The target was a DUF1659 domain-containing protein from the Terrabacteria group.

Target sequence: MGKMQLLFSNEVTLDDNRSMRLEYKITENLKADSGEPYYGIQIAKYLGNNVEIDEIKGISYSKDKVEAIIKILYENVVTPISMVEIIDDLITLEAV

Starting nanobody, numbered sequentially along its chain: EVQLVESGGGLVQAGGSLRLSCVASGISLRDRNIAWYRQPPGNERDWVATIKGGAKSAADSVKGRFTVSRDNAKNTLYLQMNSLEPEDTATYYCWDVSSKIWGQGTLVTVSS

Modelled complex:
Amino acid sequence: MGKMQLLFSNEVTLDDNRSMRLEYKITENLKADSGEPYYGIQIAKYLGNNVEIDEIKGISYSKDKVEAIIKILYENVVTPISMVEIIDDLITLEAV
Amino acid sequence: EVQLVESGGGLVQAGGSLRLSCVASGISLRDRNIAWYRQPPGNERDWVATIKGGAKSAADSVKGRFTVSRDNAKNTLYLQMNSLEPEDTATYYCWDVSSKIWGQGTLVTVSS
Repeated sequence: MGKMQLLFSNEVTLDDNRSMRLEYKITENLKADSGEPYYGIQIAKYLGNNVEIDEIKGISYSKDKVEAIIKILYENVVTPISMVEIIDDLITLEAV
Repeated sequence: EVQLVESGGGLVQAGGSLRLSCVASGISLRDRNIAWYRQPPGNERDWVATIKGGAKSAADSVKGRFTVSRDNAKNTLYLQMNSLEPEDTATYYCWDVSSKIWGQGTLVTVSS
């Protein structure tokens, strides 16, 4: 149904020697009534055996705008737990 | 309310080292995603390095040479820059993604 593409991944060793991996993906879904592509963001965090995932399925019809937002999320090591608040802030200020 | 103040910039020879500081007020760095960016003369700002919750990430161009760190007691973010190259010449800024506050910047000049 929807498409998903990995744009960035980050692998880091934490201070306590655990390895954390973050995946930043763009999602594409079609609007039910128009068929137009509509882009969102998924962040997945892998830490040991634990997986944390969150997603905003529809942010903008502009793929370039969503990709620019994802780049900022990757650069700032944004995790699923904080992604909604940060994305809302970025959209309001046109931070692309 | 939120302020970020960078310091530690200056003139250094290629191959040298500098440590930059970013002192925060109005927020606690413990809970924030704070990143270093730099703006080379006549160019756009580029991401350098970020620390969050013990996780460190850096741009490929500075990996192995620059290390970001944090002292929560002093509410200060650091950037240790080693093996400096003339291409590292830029104004260095810290940035809090949550508040979108930029610091004033500190100029680093690397001479050959």

Every structure and binding effect described here was predicted by computation, not measured.

## Mutant 1: K52F and G54S

In the binder's CDR2, K52 lay against target V77, while G54 only grazed target T13, L14 and D15. Assessed against the target, the K52F/G54S mutant showed a predicted gain in affinity and became the working design.

F52 kept the V77 contact, and S54 packed on D15 and hydrogen-bonded to its backbone. A phenyl ring probably suits a valine neighbour better than lysine does, and serine adds a hydroxyl with little bulk. Either substitution, or both, could explain the gain.

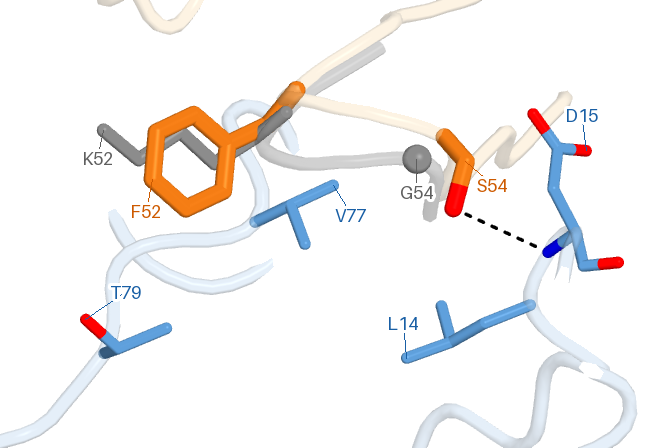
G54S and K52F near target L14, D15, V77 and T79, with old side chains gray, new ones orange and target residues blue. Only one of the repeated predictions is pictured each time, with dashes for its possible hydrogen bonds; only those that persist from model to model count as bonds in the text.

## Mutant 2: S54E and K100R

Binder S54 held the backbone of target D15, and K100, in CDR3, bonded to the backbone of target D89 and packed on D89 and L93. Compared with the working design, this mutant was predicted to bind less well.

R100 kept the lysine's contacts and also touched L90. E54 packed on L14 and D15 but lost the hydrogen bond and brought a negative charge close to D15, making it the likelier culprit.

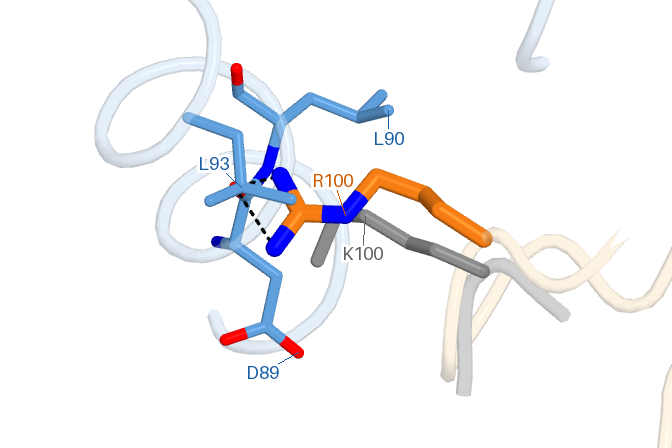
K100R beside target D89, L90 and L93.

## Mutant 3: N33A and T50L

Binder N33, in CDR1, hydrogen-bonded to the backbone of target N76 and V77. T50, in CDR2, bonded to the backbone of target E75 and packed on N76 and V77. With both substitutions, engagement with the target was expected to be severely impaired.

No reliable binding pose emerged. Neither alanine nor leucine can form a side-chain hydrogen bond, so the mutant probably lost two anchors on the same stretch of target backbone.

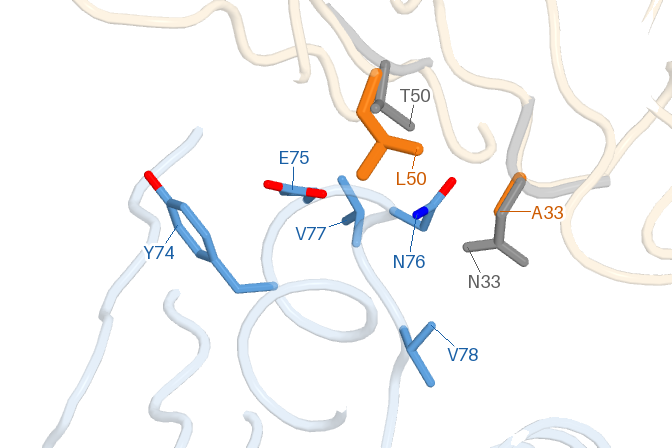
T50L and N33A, overlaid on the earlier pose, near target Y74 to V78.

## Mutant 4: V97I

Binder V97, in CDR3, rested on target N76 and the helical residue I86. The sequence containing V97I was predicted to bind more tightly and became the working design.

I97 touched the same two residues. Isoleucine keeps valine's branching near the backbone and adds one carbon, which probably filled this partly hydrophobic site more snugly.

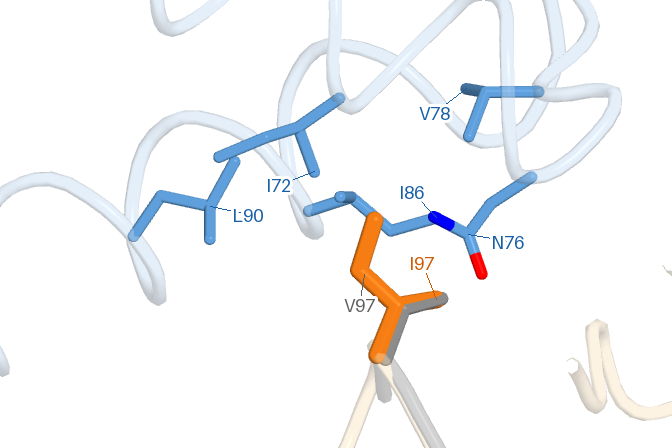
V97I among target I72, N76, V78, I86 and L90.

## Mutant 5: S57K and I97V

Binder S57, in CDR2, hydrogen-bonded to N10 on a target strand, and I97 packed on target N76 and I86. This mutant showed a large loss in predicted affinity.

K57 lay against N10 and Y74 without the hydrogen bond, and binder S54 lost its bond to the D15 backbone. V97 kept both contacts but undid the previous improvement. The long lysine probably added to the cost by unsettling CDR2.

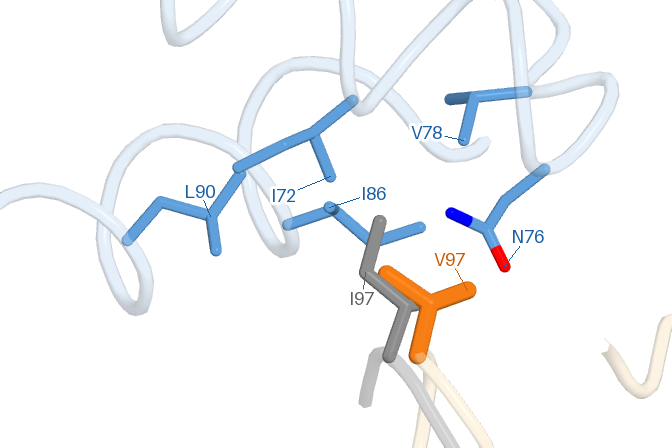
I97V among target I72, N76, V78, I86 and L90.

## Mutant 6: S54L and S98N

Binder S54 bonded to the backbone of target D15, whereas S98, in CDR3, only brushed target I86 and D89. Relative to the working design, the mutant's computed binding was far worse.

L54 still packed on D15 but could not hydrogen-bond, and N98 remained marginal near I86. Trading a hydroxyl for a greasy side chain beside an aspartate was the more evident defect, though it was not tested alone.

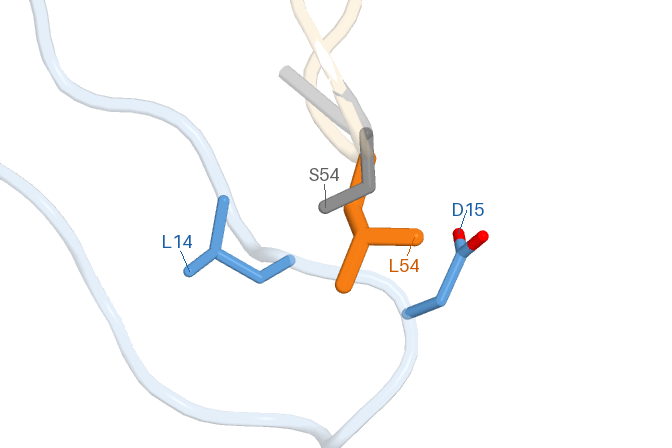
S54L beside target L14 and D15.

## Mutant 7: A35N and I97L

Binder A35, in CDR1, scarcely reached target N76, while I97 packed on N76 and I86. Once the binder took on this pair, its predicted engagement was greatly weakened.

The complex had no dependable pose. Asparagine may have crowded the space beside N76, or leucine's different branching may have fitted poorly, but there were no contacts to settle the matter.

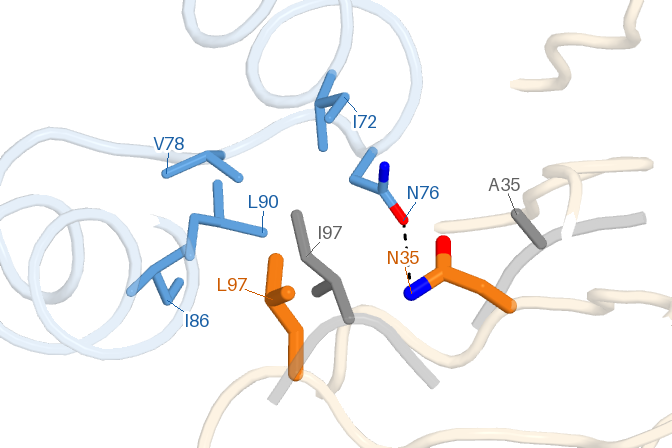
I97L and A35N near target I72, N76, V78, I86 and L90.

## Mutant 8: S57D

Binder S57 supplied the hydrogen bond to target N10. The sequence containing S57D was predicted to bind far more loosely.

The binder adopted a different pose, and D57 made no lasting contact with the target. This single substitution, read alongside S57K, suggested that the site favours a small neutral hydroxyl over a charge of either sign.

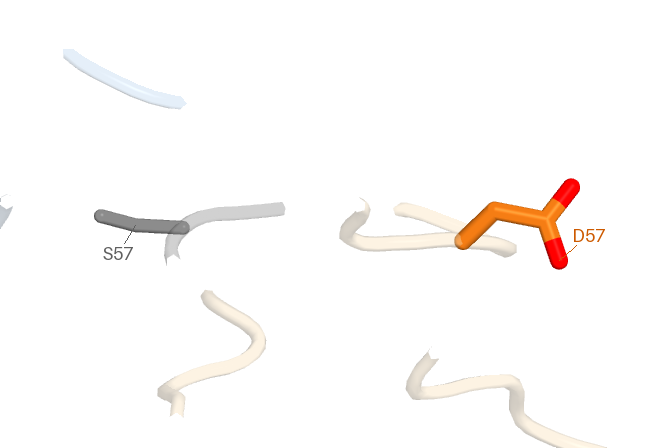
S57D, with the old binder overlaid on the new pose and no target residue near enough to draw.

## Mutant 9: A35F and A55D

Binder A35 sat at the fringe of target N76, and A55, in CDR2, packed on target V12. The mutant showed a predicted loss in affinity.

The pose shifted. F35 packed on N76 and V77, while D55 touched L14 and formed salt bridges with target R18 and K45. Other contacts appeared too, including a salt bridge from binder R32 to target E85. However, the binder's framework lost hydrogen bonds from Y37 to target E75 and N76, and from W47 to the E75 backbone. The new contacts apparently did not repay that loss.

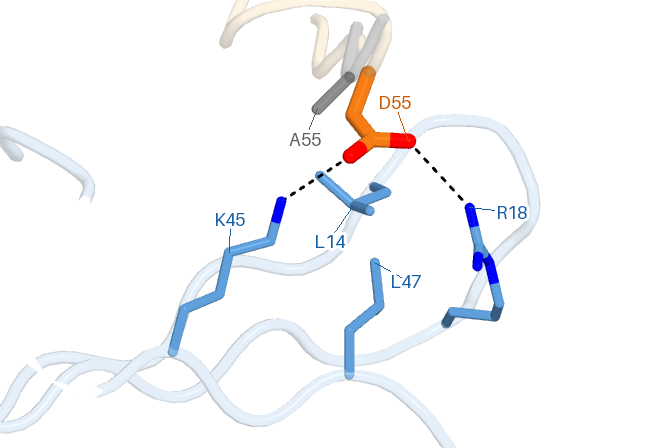
A55D near target L14, R18, K45 and L47, with the old binder overlaid on the new pose.

## Mutant 10: S98R and K100L

Binder S98 made only glancing contact with target I86 and D89, while K100 packed on target D89, L90 and L93. Against the working design, this mutant was predicted to be far better, and both substitutions were carried forward.

R98 packed on I86, and L100 on L93 alone. Arginine's long aliphatic stem could plausibly cover a hydrophobic surface that serine hardly reached, and leucine is a natural partner for another leucine. Their separate contributions were not resolved.

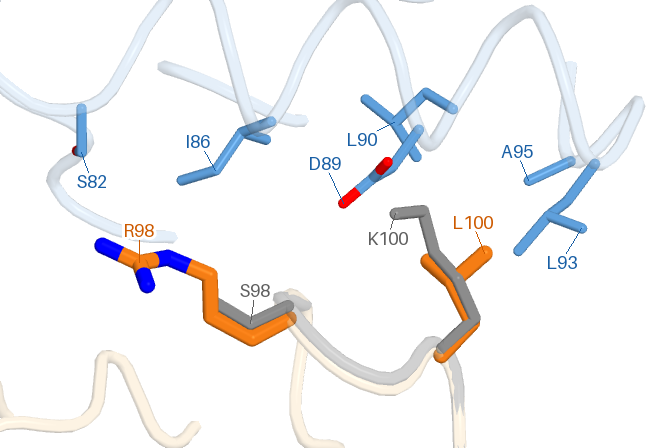
K100L and S98R near target S82, I86, D89, L90, L93 and A95.

## Mutant 11: F52V and S54T

Binder F52 now spanned target V77 and T79, and S54 still bonded to the D15 backbone. With these substitutions, engagement was expected to be impaired.

V52 reached only V77. T54 packed on D15 and hydrogen-bonded to it, but no longer through the target's backbone. The smaller covered surface, the altered bond, or both may have been responsible.

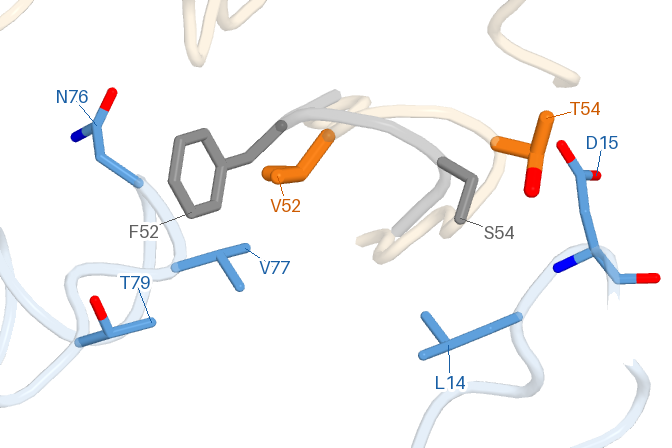
S54T and F52V near target L14, D15, N76, V77 and T79.

## Mutant 12: T50N

Binder T50 combined a bond to the target's E75 backbone with packing on N76 and V77. The sequence containing T50N was predicted to bind much less tightly.

N50 kept the bond but lost the packing, and binder S57 let go of target N10. A hydrogen bond alone was therefore not enough. Threonine probably fits because it offers both a hydroxyl and a methyl group in a compact side chain.

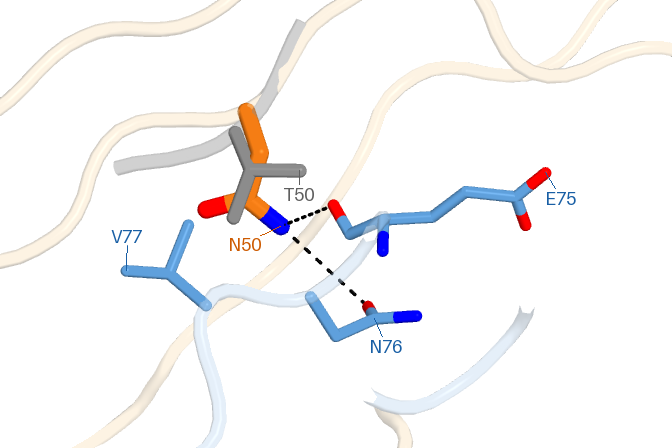
T50N beside target E75, N76 and V77.

## Mutant 13: N33H and F52L

Binder N33 bonded to the backbone of target N76 and V77, and F52 covered target V77 and T79. This mutant showed a drop in computed affinity.

H33 preserved both backbone bonds and added packing on V78, whereas L52 lost T79, as valine had. That pointed tentatively to the missing aromatic ring, although histidine's bulk may also have carried a cost.

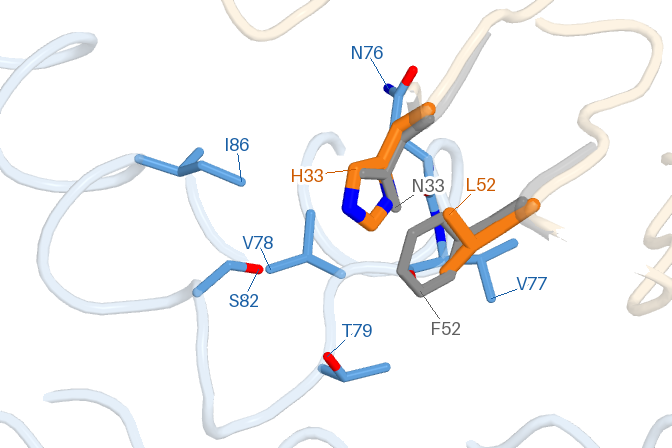
N33H and F52L near target N76, V77, V78, T79, S82 and I86.

## Mutant 14: I97P and L100I

In the working design, binder I97 by now touched target I72 as well as N76 and I86, and L100 touched target L93. By comparison, the mutant's predicted binding was far worse.

P97 retained only N76. I100 reached D89, L90 and L93, and binder W95 gained target L90, without making up the difference. Proline probably hurt by abandoning two hydrophobic partners and constraining the CDR3 backbone.

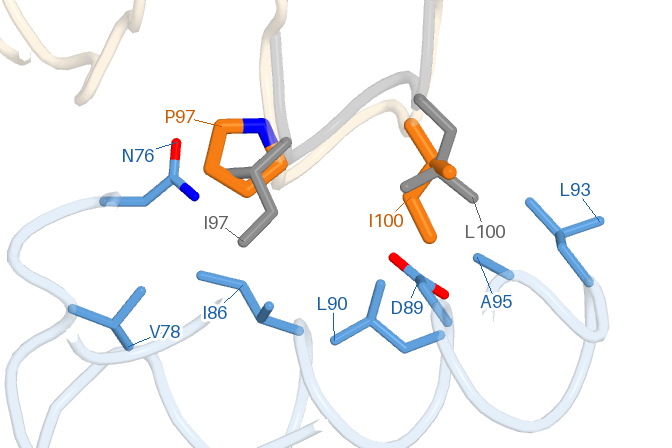
L100I and I97P near target N76, V78, I86, D89, L90, L93 and A95.

## Mutant 15: T50Q and L100F

Binder T50 sat against target E75, N76 and V77, and L100 against target L93. With this pair in place, engagement was expected to suffer badly.

No trustworthy pose was found. Given the result with T50N, the still longer glutamine was a plausible cause, and the effect of F100 could not be separated from it.

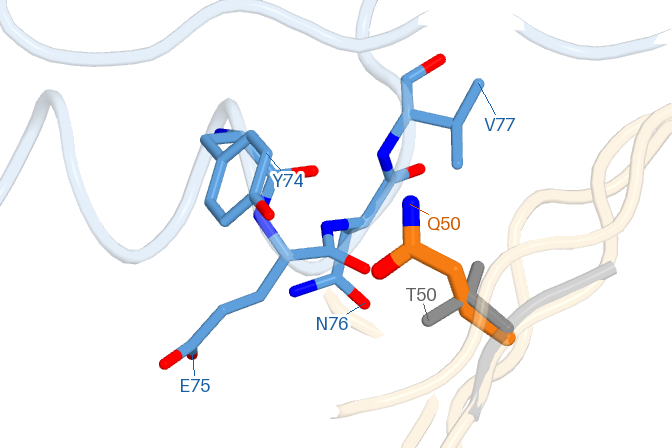
T50Q, overlaid on the earlier pose, beside target Y74, E75, N76 and V77.

## Mutant 16: T50L and S54Y

Binder T50 and S54 each hydrogen-bonded to target backbone, at E75 and D15 respectively. The sequence containing both substitutions was predicted to bind far more weakly.

As with the earlier mutant carrying T50L, the binder found no convincing pose. Leucine cannot make threonine's bond, and tyrosine holds its hydroxyl much farther out than serine, so both anchors may have been lost.

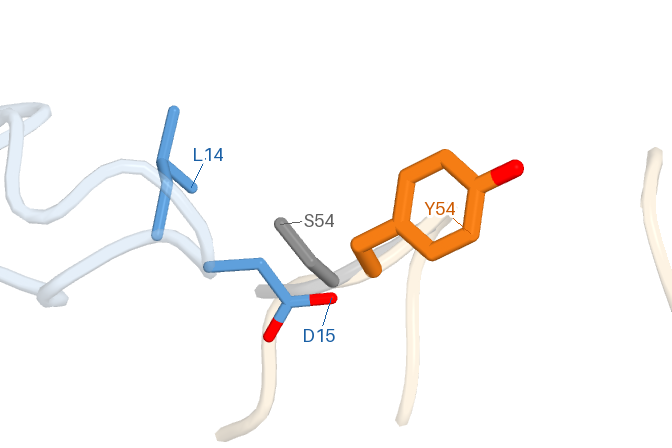
S54Y, overlaid on the earlier pose, beside target L14 and D15.

## Mutant 17: R98M

Binder R98 lay across target I86. The R98M mutant showed essentially no change in predicted affinity, and the working design kept arginine.

M98 also packed on I86, and binder L100 picked up target D89. Since an uncharged side chain served about equally well, reach and nonpolar contact probably mattered more here than positive charge.

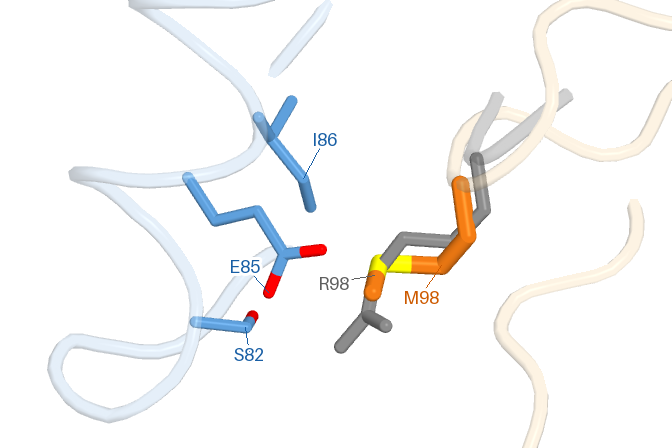
R98M beside target S82, E85 and I86.

## Mutant 18: N33T and I97Y

Binder N33 held the backbone of target N76 and V77, while I97 packed among target I72, N76 and I86. Relative to the working design, this mutant was computed to bind far less well.

T33 touched N76 but made neither backbone bond, and Y97 exchanged I72 for V78. Binder T50 also lost its packing, S54 bonded to D15 rather than to its backbone, and L100 gained D89. Lost bonds and a bulky ring probably combined to disturb the fit.

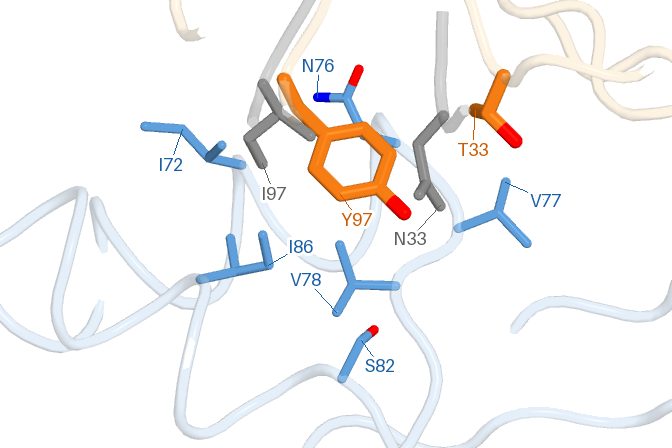
I97Y and N33T near target I72, N76, V77, V78, S82 and I86.

## Mutant 19: F52L and L100H

Binder F52 packed on target V77 and T79, and L100 on target L93. If the binder carried both substitutions, its engagement was expected to be strongly impaired.

L52 only skimmed V77 and T79, while H100 packed on L90 and L93. Weaker coverage by CDR2 and a polar ring against two leucines could each have contributed.

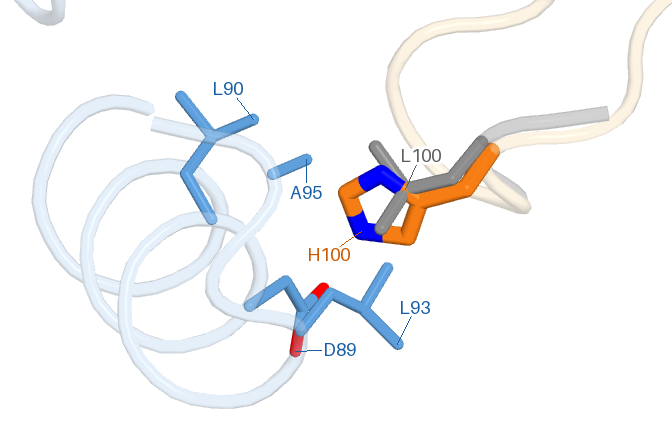
L100H beside target D89, L90, L93 and A95.

## What the predictions favour

The best design overall was mutant 10, which carried K52F, G54S, V97I, S98R and K100L. It was predicted to bind far better than the starting nanobody, with a confidently modelled interface.

Final sequence: EVQLVESGGGLVQAGGSLRLSCVASGISLRDRNIAWYRQPPGNERDWVATIFGSAKSAADSVKGRFTVSRDNAKNTLYLQMNSLEPEDTATYYCWDIRSLIWGQGTLVTVSS

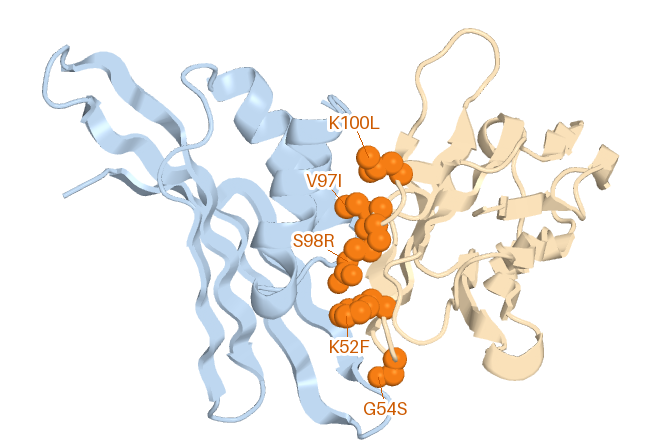
The final complex, with the target pale blue, the binder pale orange and side chains that differ from the start as orange spheres.

The predictions favoured a hydrogen-bonded core around target E75, N76 and V77, carried by binder N33, Y37, W47 and T50. Position 50 appeared to need threonine's mix of bonding and packing, and position 33 a side chain able to reach the target backbone. Y37, W47 and W95, which packed on target I72 and N76, were never varied.

In CDR2, the favoured residues were an aromatic F52 over target V77 and T79, a small A55 on V12, and serines at 54 and 57 for the D15 backbone and N10. In CDR3, the target's hydrophobic helical surface was best met by I97 on I72 and I86, a long arginine or methionine at 98 on I86, and L100 on L93. Only the preferences at 50, 57, 97 and 98 had support from single substitutions, and the others were inferred from pairs.

The predictions argued against replacing T50, putting charge at 57, placing bulk or negative charge at 54, shrinking F52 and enlarging A35. Extra contacts, even salt bridges, were not favoured when they came at the expense of the hydrogen bonds to target E75 and N76.